# Nanobody variants against the glutamine deamidase CheD

The target was the chemoreceptor glutamine deamidase CheD from Cytophagales.

Target sequence: MRTHVLNIGEVKTDATPSIFTCFGLGSCIGLFVQDRATGISGGAHILLPEDVKANAKDGKCYNVKDALERLFMHFIRGGSTLDTLRAKFVGGANIITASGNVGEKNIRSVIDHLVAHRIFIAALDVGGSSSRTAHFHSCTSELRVRTAENNQYKIF

Starting nanobody, numbered sequentially along the chain: QVQLVESGGGLVQAGGSLRLSCAASGATISNFPMTWFRQAPGKEREFVAAVIGAGGTITYLPSVKGRFTISRDNAKNTVYLQMSSLKPEDTAVYYCGGQDSSSVLSPEGGGYWGQGTQVTVSS

Modelled complex:
């Protein structure tokens, strides 16, 4: 089974059984999208709200708009349509109060884009004050999440 | 232990208004998203609105933007959905949903959900 570690700004997809992992989600969002009709899954590690344009000369996708466009390109090339996609996402904590609610703005940006594209929001675990580690298992469609303070995973 | 109770639904003519309430007990909900979803007959639950955190960040389904207003009263541990300019297409059971630190929010049964309140908009 393949494992994809998603660093900040990375987007990856796989049509085979895979685990997509985001470490250290503070105000960042781990976004996981699956098309059960084609078996294609993907993930993104989002850093910024959409209204803070990333000057990404490194080819990375730091906001949800860019990440979703990259994901959609891969899903469509793999034979998917947008009307069968489901999403789960995690993060958006308020770790440092001086950051201007970046976590909340990230959560809003993710919800806005998923809803605008009519992607079903299947589950979310967002907000709070603790960083998270997330593993999305494409074979079972399970998102497993733990905080730094708790070794037990929430599974959804 | 967390209970969410929706109220304020009913029958209303097109163009009318309703105010839905979602009273929470058993947990403080101010640090987590509180959401409204709705389900029309034969359709999946769809997102309507959320208040995301204590900072008051809010988002809406595009088709209700400008007609619906979500708000949260933290002293009463209650979320409201003020609906105006109602259309027959808004007819649905409206559900309030939330999470706490030990749960996740899923319209498929994760987190805390009320029993729903029926809104019927006649033409």
């Amino acid at each position: 089974m393949r494992t994809h570690v998603l660093n900040i700004g990375e987007v990856k997809t796989d049509a085979t059984p895979s685990i997509f992992t985001c470490f250290g989600l503070g105000s960042c969002i781990g976004l996981f999208v699956q098309d059960r009709a084609t078996g294609i899954s993907g993930g993104a590690h989002i850093l910024l709200p959409e209204d803070v344009k990333a000057n990404a000369k490194d080819g990375k996708c730091y906001n949800v708009k860019d990440a979703l466009e990259r994901l959609f390109m891969h899903f469509i090339r793999g034979g998917s349509t947008l009307d069968t996609l489901r999403a789960k996402f995690v993060g958006g904590a308020n770790i440092i109060t001086a950051s201007g609610n970046v976590g909340e703005k990230n959560i809003r940006s993710v919800i806005d884009h998923l809803v605008a594209h009519r992607i079903f929001i299947a589950a979310l675990d967002v907000g709070g004050s603790s960083s998270r580690t997330a593993h999305f298992h494409s074979c079972t469609s399970e998102l497993r999440v733990r905080t730094a303070e708790n070794n037990q995973y929430k599974i959804f | 232990q967390v209970q969410l109770v929706e109220s304020g639904g009913g029958l209303v003519q097109a163009g009318g208004s309703l105010r839905l309430s979602c009273a929470a007990s058993g947990a403080t909900i101010s640090n987590f998203p509180m959401t409204w979803f709705r389900q029309a007959p034969g359709k999946e639950r769809e997102f309507v609105a959320a208040v995301i955190g204590a900072g008051g960040t809010i988002t809406y389904l595009p088709s209700v933007k400008g007609r619906f207003t979500i708000s949260r009263d933290n002293a009463k541990n209650t979320v409201y959905l003020q609906m105006s300019s109602l259309k027959p297409e808004d007819t649905a059971v409206y559900y309030c949903g939330g999470q706490d630190s030990s749960s996740v929010l899923s319209p498929e049964g994760g987190g805390y959900w009320g029993q729903g309140t029926q809104v019927t908009v006649s033409s």

Every structure and effect on binding described here was predicted by computer, not measured.

## 1. p.Val104Ile

The binder's Val104, in CDR3, rested against target Asp125, Lys154 and Phe156. For p.Val104Ile, the predicted call was much worse. The variant could not be placed reliably on the target, so its contacts were unknown. Isoleucine adds just one carbon, which suggests little spare room against these strand residues.

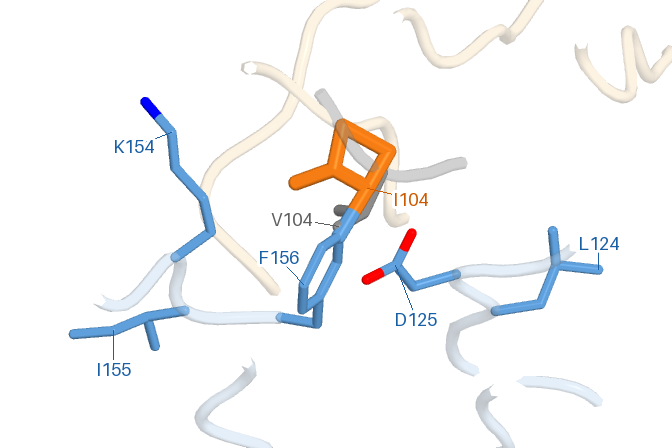
Close-up of p.Val104Ile near target Asp125, Lys154 and Phe156, with the old side chain gray, the new one orange and target residues blue. In every panel, a dashed line is a polar contact in that particular model; the text counts only contacts that most of the models share.

## 2. p.Val104Leu

The same binder valine, lying against target Asp125, Lys154 and Phe156, became leucine. Modelled with the target, this variant seemed a far weaker binder than the parent sequence. Again, no trustworthy complex emerged. Leucine is also hydrophobic but is longer and branches farther out, so size and shape probably mattered here.

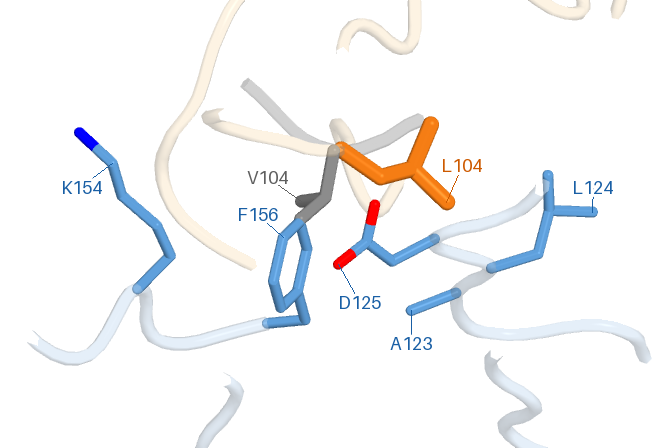
The p.Val104Leu edit beside target Leu124, Asp125, Lys154 and Phe156.

## 3. p.Leu105Val

The binder's Leu105, also in CDR3, touched target Leu124, and their backbones were hydrogen bonded. With valine swapped in, predicted binding ended up much weaker. The binding geometry was too uncertain to read. Valine could still offer the same backbone groups, so its shorter reach or its branching next to the backbone may have been the problem.

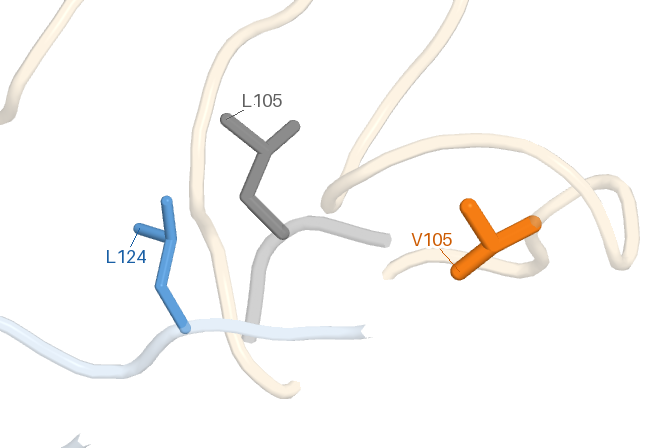
The p.Leu105Val variant laid onto the earlier design's pose, beside target Leu124.

## 4. p.Pro107Val

The binder's Pro107, in CDR3, sat against Phe120 and Ala122 in a target loop. The p.Pro107Val variant was predicted to bind better, and it became the parent sequence.

Valine kept those contacts and added a backbone hydrogen bond with target Ala122. Proline lacks the amide hydrogen that valine can donate, a likely reason for the gain. The surroundings shifted too: the binder's framework Glu44 gained a salt bridge with target Arg86, binder Ser106 lost its hydrogen bond to Ala122 and its contact with Ala123, and binder Glu108 left Phe120.

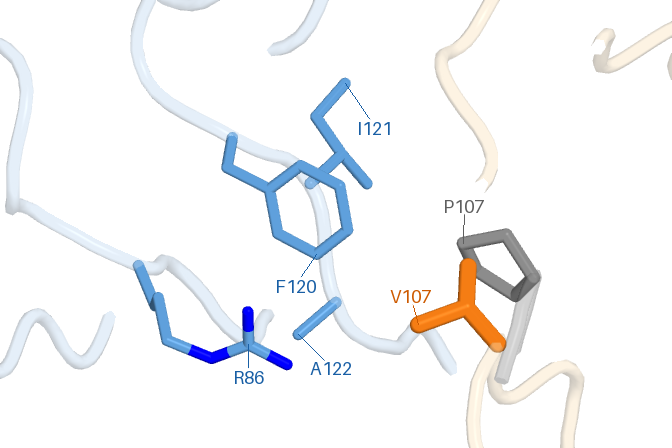
The p.Pro107Val edit with target Arg86, Phe120, Ile121 and Ala122.

## 5. p.Pro33Phe

The binder's Pro33, in CDR1, touched only target Val126. For p.Pro33Phe, the computed call was better, and this edit joined Val107 in the parent sequence.

The phenylalanine reached target Ile107 and Ile111 on the helix, as well as Leu124 and Val126 on the strand. Its ring probably covered a hydrophobic patch that proline was too small to span. Binder Gln99 also settled against target Leu124 and Val126, while binder Phe32 lost contact with Gly128.

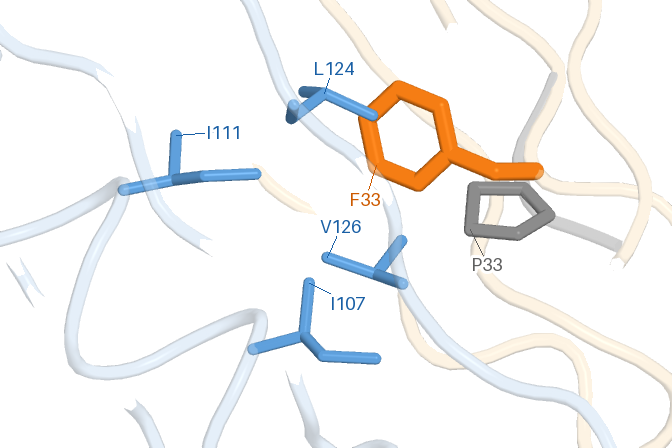
The p.Pro33Phe edit among target Ile107, Ile111, Leu124 and Val126.

## 6. p.Gly55Glu

The binder's Gly55, in CDR2, hydrogen bonded through its backbone to target Glu104. In the modelled complex, p.Gly55Glu seemed no different as a binder, so the parent sequence stayed.

The bond survived, the new side chain lay against target Asn101 and Glu104, and binder Leu61 picked up target Val115. These extra contacts apparently added little, perhaps because position 55 sat at the exposed rim of the interface.

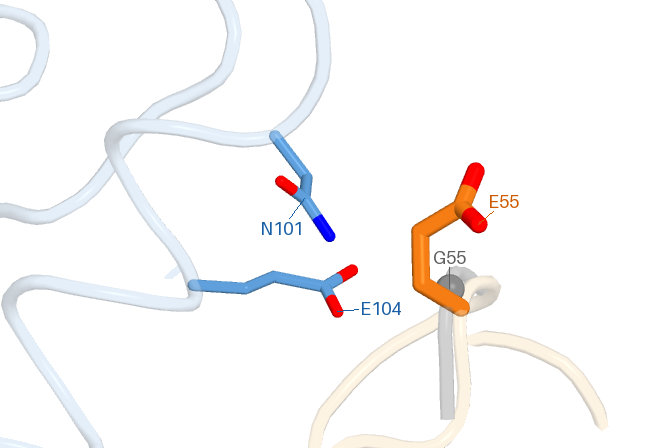
The p.Gly55Glu edit next to target Asn101 and Glu104.

## 7. p.Gly56His

The binder's Gly56, in CDR2, only grazed target Glu104. With histidine swapped in, the binder was expected to bind much like the parent sequence, and the edit was dropped. Histidine made equally marginal contact, so its ring probably found nothing useful to engage.

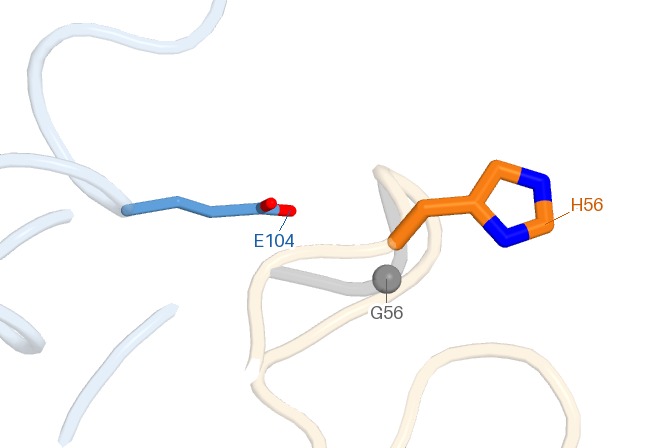
The p.Gly56His edit near target Glu104.

## 8. p.Ser102Ala

The binder's Ser102, in CDR3, hardly reached target Lys154. The p.Ser102Ala variant was predicted to bind about as well and was not kept. Alanine stayed just as peripheral, suggesting that the serine hydroxyl contributed little.

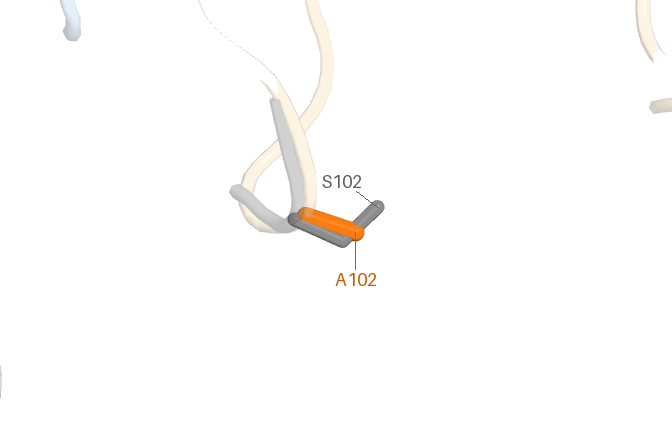
The p.Ser102Ala edit, with no target residue close enough to be drawn.

## 9. p.Thr59Tyr

The binder's Thr59, in CDR2, lay against Arg108 and Ile111 of the target helix and hydrogen bonded to Asp112. For p.Thr59Tyr, the predicted call was far worse.

Tyrosine touched target Ile107, Arg108 and Ile111 and hydrogen bonded to the backbone of Glu104, but the Asp112 bond was gone. Binder Phe33 lost target Ile107, and binder Ile52 lost both Ile107 and Arg108. The bulky ring seems to have gained its contacts at its neighbours' expense while giving up a well-placed polar interaction.

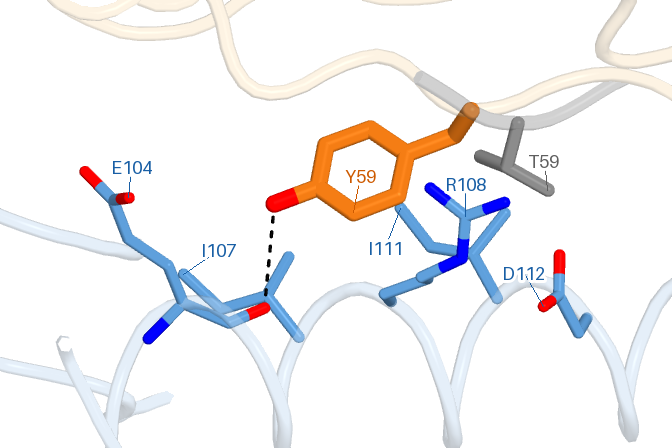
The p.Thr59Tyr edit along target Glu104, Ile107, Arg108, Ile111 and Asp112.

## 10. p.Ile52Phe

The binder's Ile52, in CDR2, nestled against target Glu104, Ile107 and Arg108. Modelled with the target, p.Ile52Phe looked about equal to the parent sequence, which was retained.

Phenylalanine touched the same residues. However, binder Phe33 lost target Ile107, binder Gly55 lost its bond to Glu104, and binder Gln99 no longer lay against Val126. Any benefit from the larger ring may have been offset by these losses.

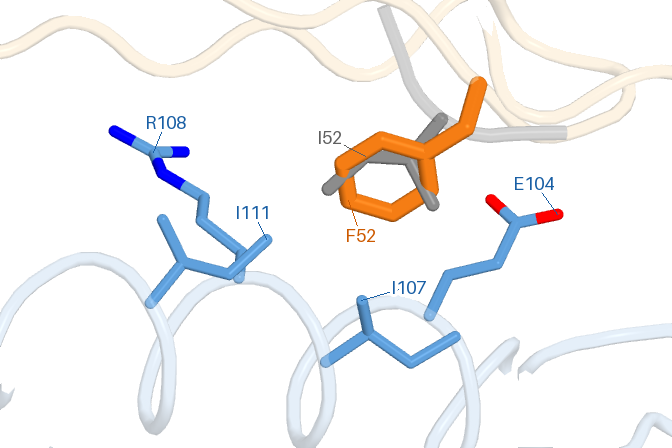
The p.Ile52Phe edit against target Glu104, Ile107, Arg108 and Ile111.

## 11. p.Gly55Leu

Binder Gly55, whose backbone bonded to target Glu104, was changed to leucine. Predicted binding ended up level with the parent sequence, and glycine stayed. Leucine touched target Asn101, but the Glu104 bond disappeared. That bond seemed dispensable, possibly because binder Ala54 and Thr57 also held Glu104.

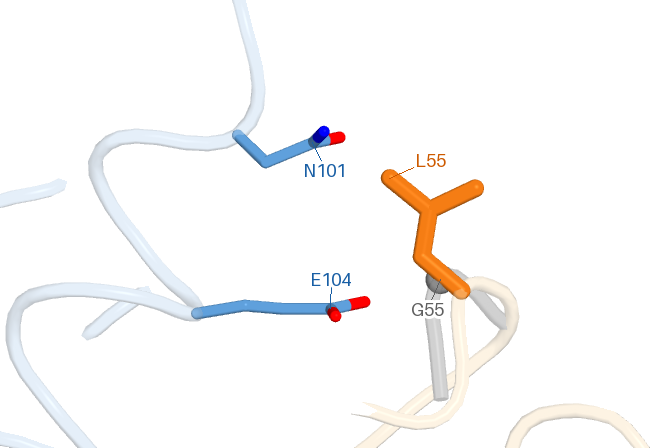
The p.Gly55Leu edit beside target Asn101 and Glu104.

## 12. p.Val107Ile

The binder's Val107 touched target Phe120 and Ala122 and shared a backbone hydrogen bond with the latter. The p.Val107Ile variant was computed to bind about as well, so valine was kept.

Isoleucine preserved the bond and the contact with Ala122. It lost Phe120, which the binder's framework Glu46 now touched. This fit the idea that the backbone bond mattered more here than the exact side chain.

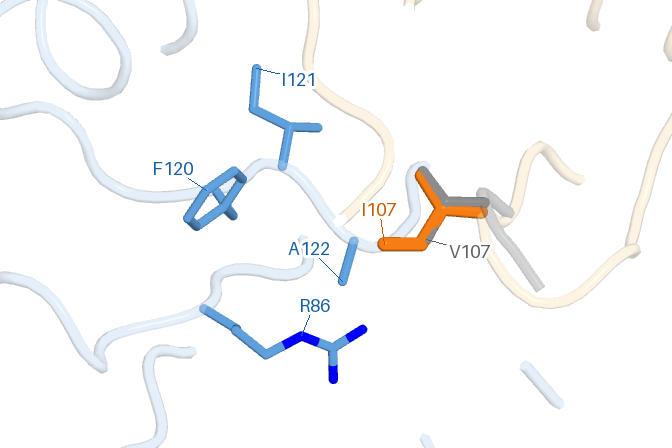
The p.Val107Ile edit with target Arg86, Phe120, Ile121 and Ala122.

## 13. p.Val104Asp

Binder Val104, against target Asp125, Lys154 and Phe156, became aspartate. For p.Val104Asp, the predicted call was much worse. No dependable binding arrangement was found. Aspartate might have paired with Lys154, but it would also bring negative charge beside Asp125 and remove a nonpolar partner for Phe156. Taken with isoleucine and leucine, this suggested that the site needed both small size and hydrophobicity.

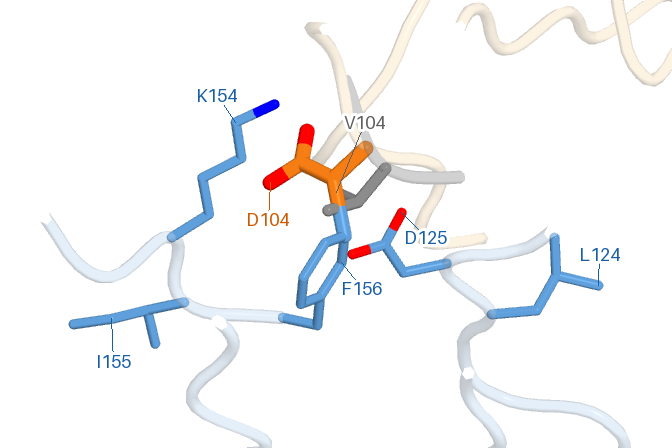
The p.Val104Asp edit near target Asp125, Lys154 and Phe156.

## 14. p.Ala54Gly

The binder's Ala54, in CDR2, made a backbone hydrogen bond to target Glu104. In the model, p.Ala54Gly seemed neither stronger nor weaker, and it was not carried forward.

Glycine kept the bond, so the methyl group was probably unimportant. Elsewhere, binder Leu61 gained target Val115, while binder Phe33 and Gln99 eased away from target Ile107 and Val126, respectively.

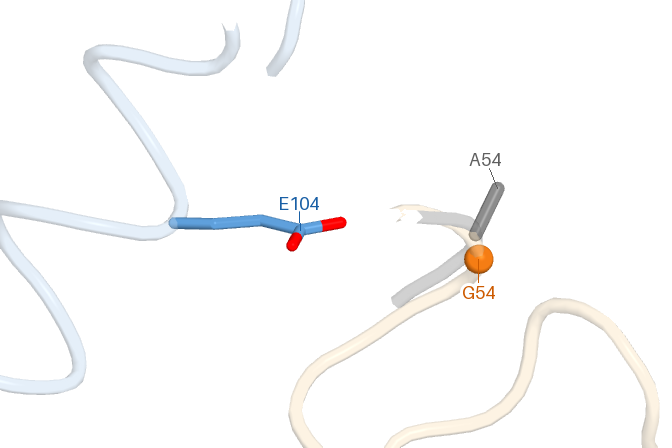
The p.Ala54Gly edit next to target Glu104.

## 15. p.Gly55Lys

Binder Gly55, with its backbone bond to target Glu104, became lysine. After this swap, expected binding was about the same, and the parent sequence stood.

Lysine kept the bond and touched target Asn101 and Glu104 without forming a salt bridge. Binder Leu61 again reached target Val115. With acidic, hydrophobic and basic replacements all tolerated, the side chain here probably mattered little.

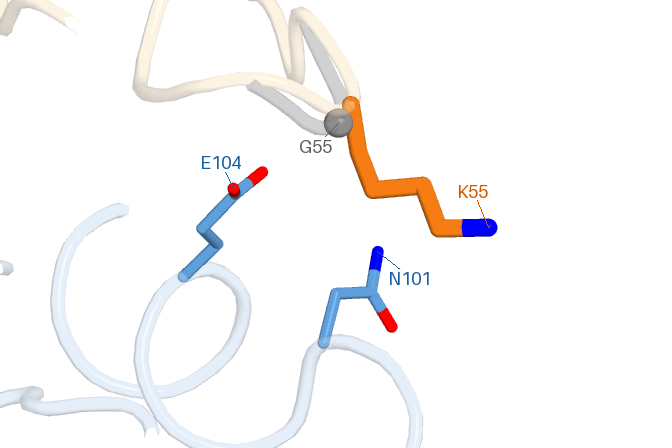
The p.Gly55Lys edit beside target Asn101 and Glu104.

## What CheD wanted from a binder

The best design was p.Pro33Phe/p.Pro107Val, with a confidently modelled interface and predicted binding far better than the starting nanobody's.

Final sequence: QVQLVESGGGLVQAGGSLRLSCAASGATISNFFMTWFRQAPGKEREFVAAVIGAGGTITYLPSVKGRFTISRDNAKNTVYLQMSSLKPEDTAVYYCGGQDSSSVLSVEGGGYWGQGTQVTVSS

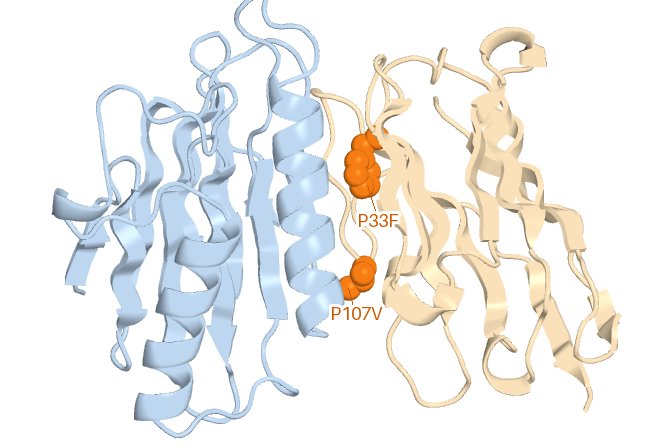
The whole final complex, with the target pale blue, the binder pale orange and the side chains that differ from the start shown as orange spheres.

The predictions favored a binder that engaged the target's helix and neighbouring strand together. An aromatic ring at binder position 33 bridged their hydrophobic residues. In CDR3, they favored a compact valine at 104, leucine at 105, and valine or isoleucine at 107, with the backbones of 105 and 107 bonded to target Leu124 and Ala122. Along the helix, they favored the small, polar threonine at binder position 59 and accepted isoleucine or phenylalanine at 52.

Other modelled contacts went untested: binder Phe47 against target Ile111, Val115 and Ile121, binder Gln99 bonded to target Asp125 and Val126, and binder Glu44 and Glu108 paired with target Arg86.

The predictions argued against extra bulk or negative charge at binder position 104, shortening Leu105 to valine, keeping proline at 33 or 107, and putting tyrosine at 59. The edits tried at binder positions 54, 55, 56 and 102 made little predicted difference, even when they added contacts.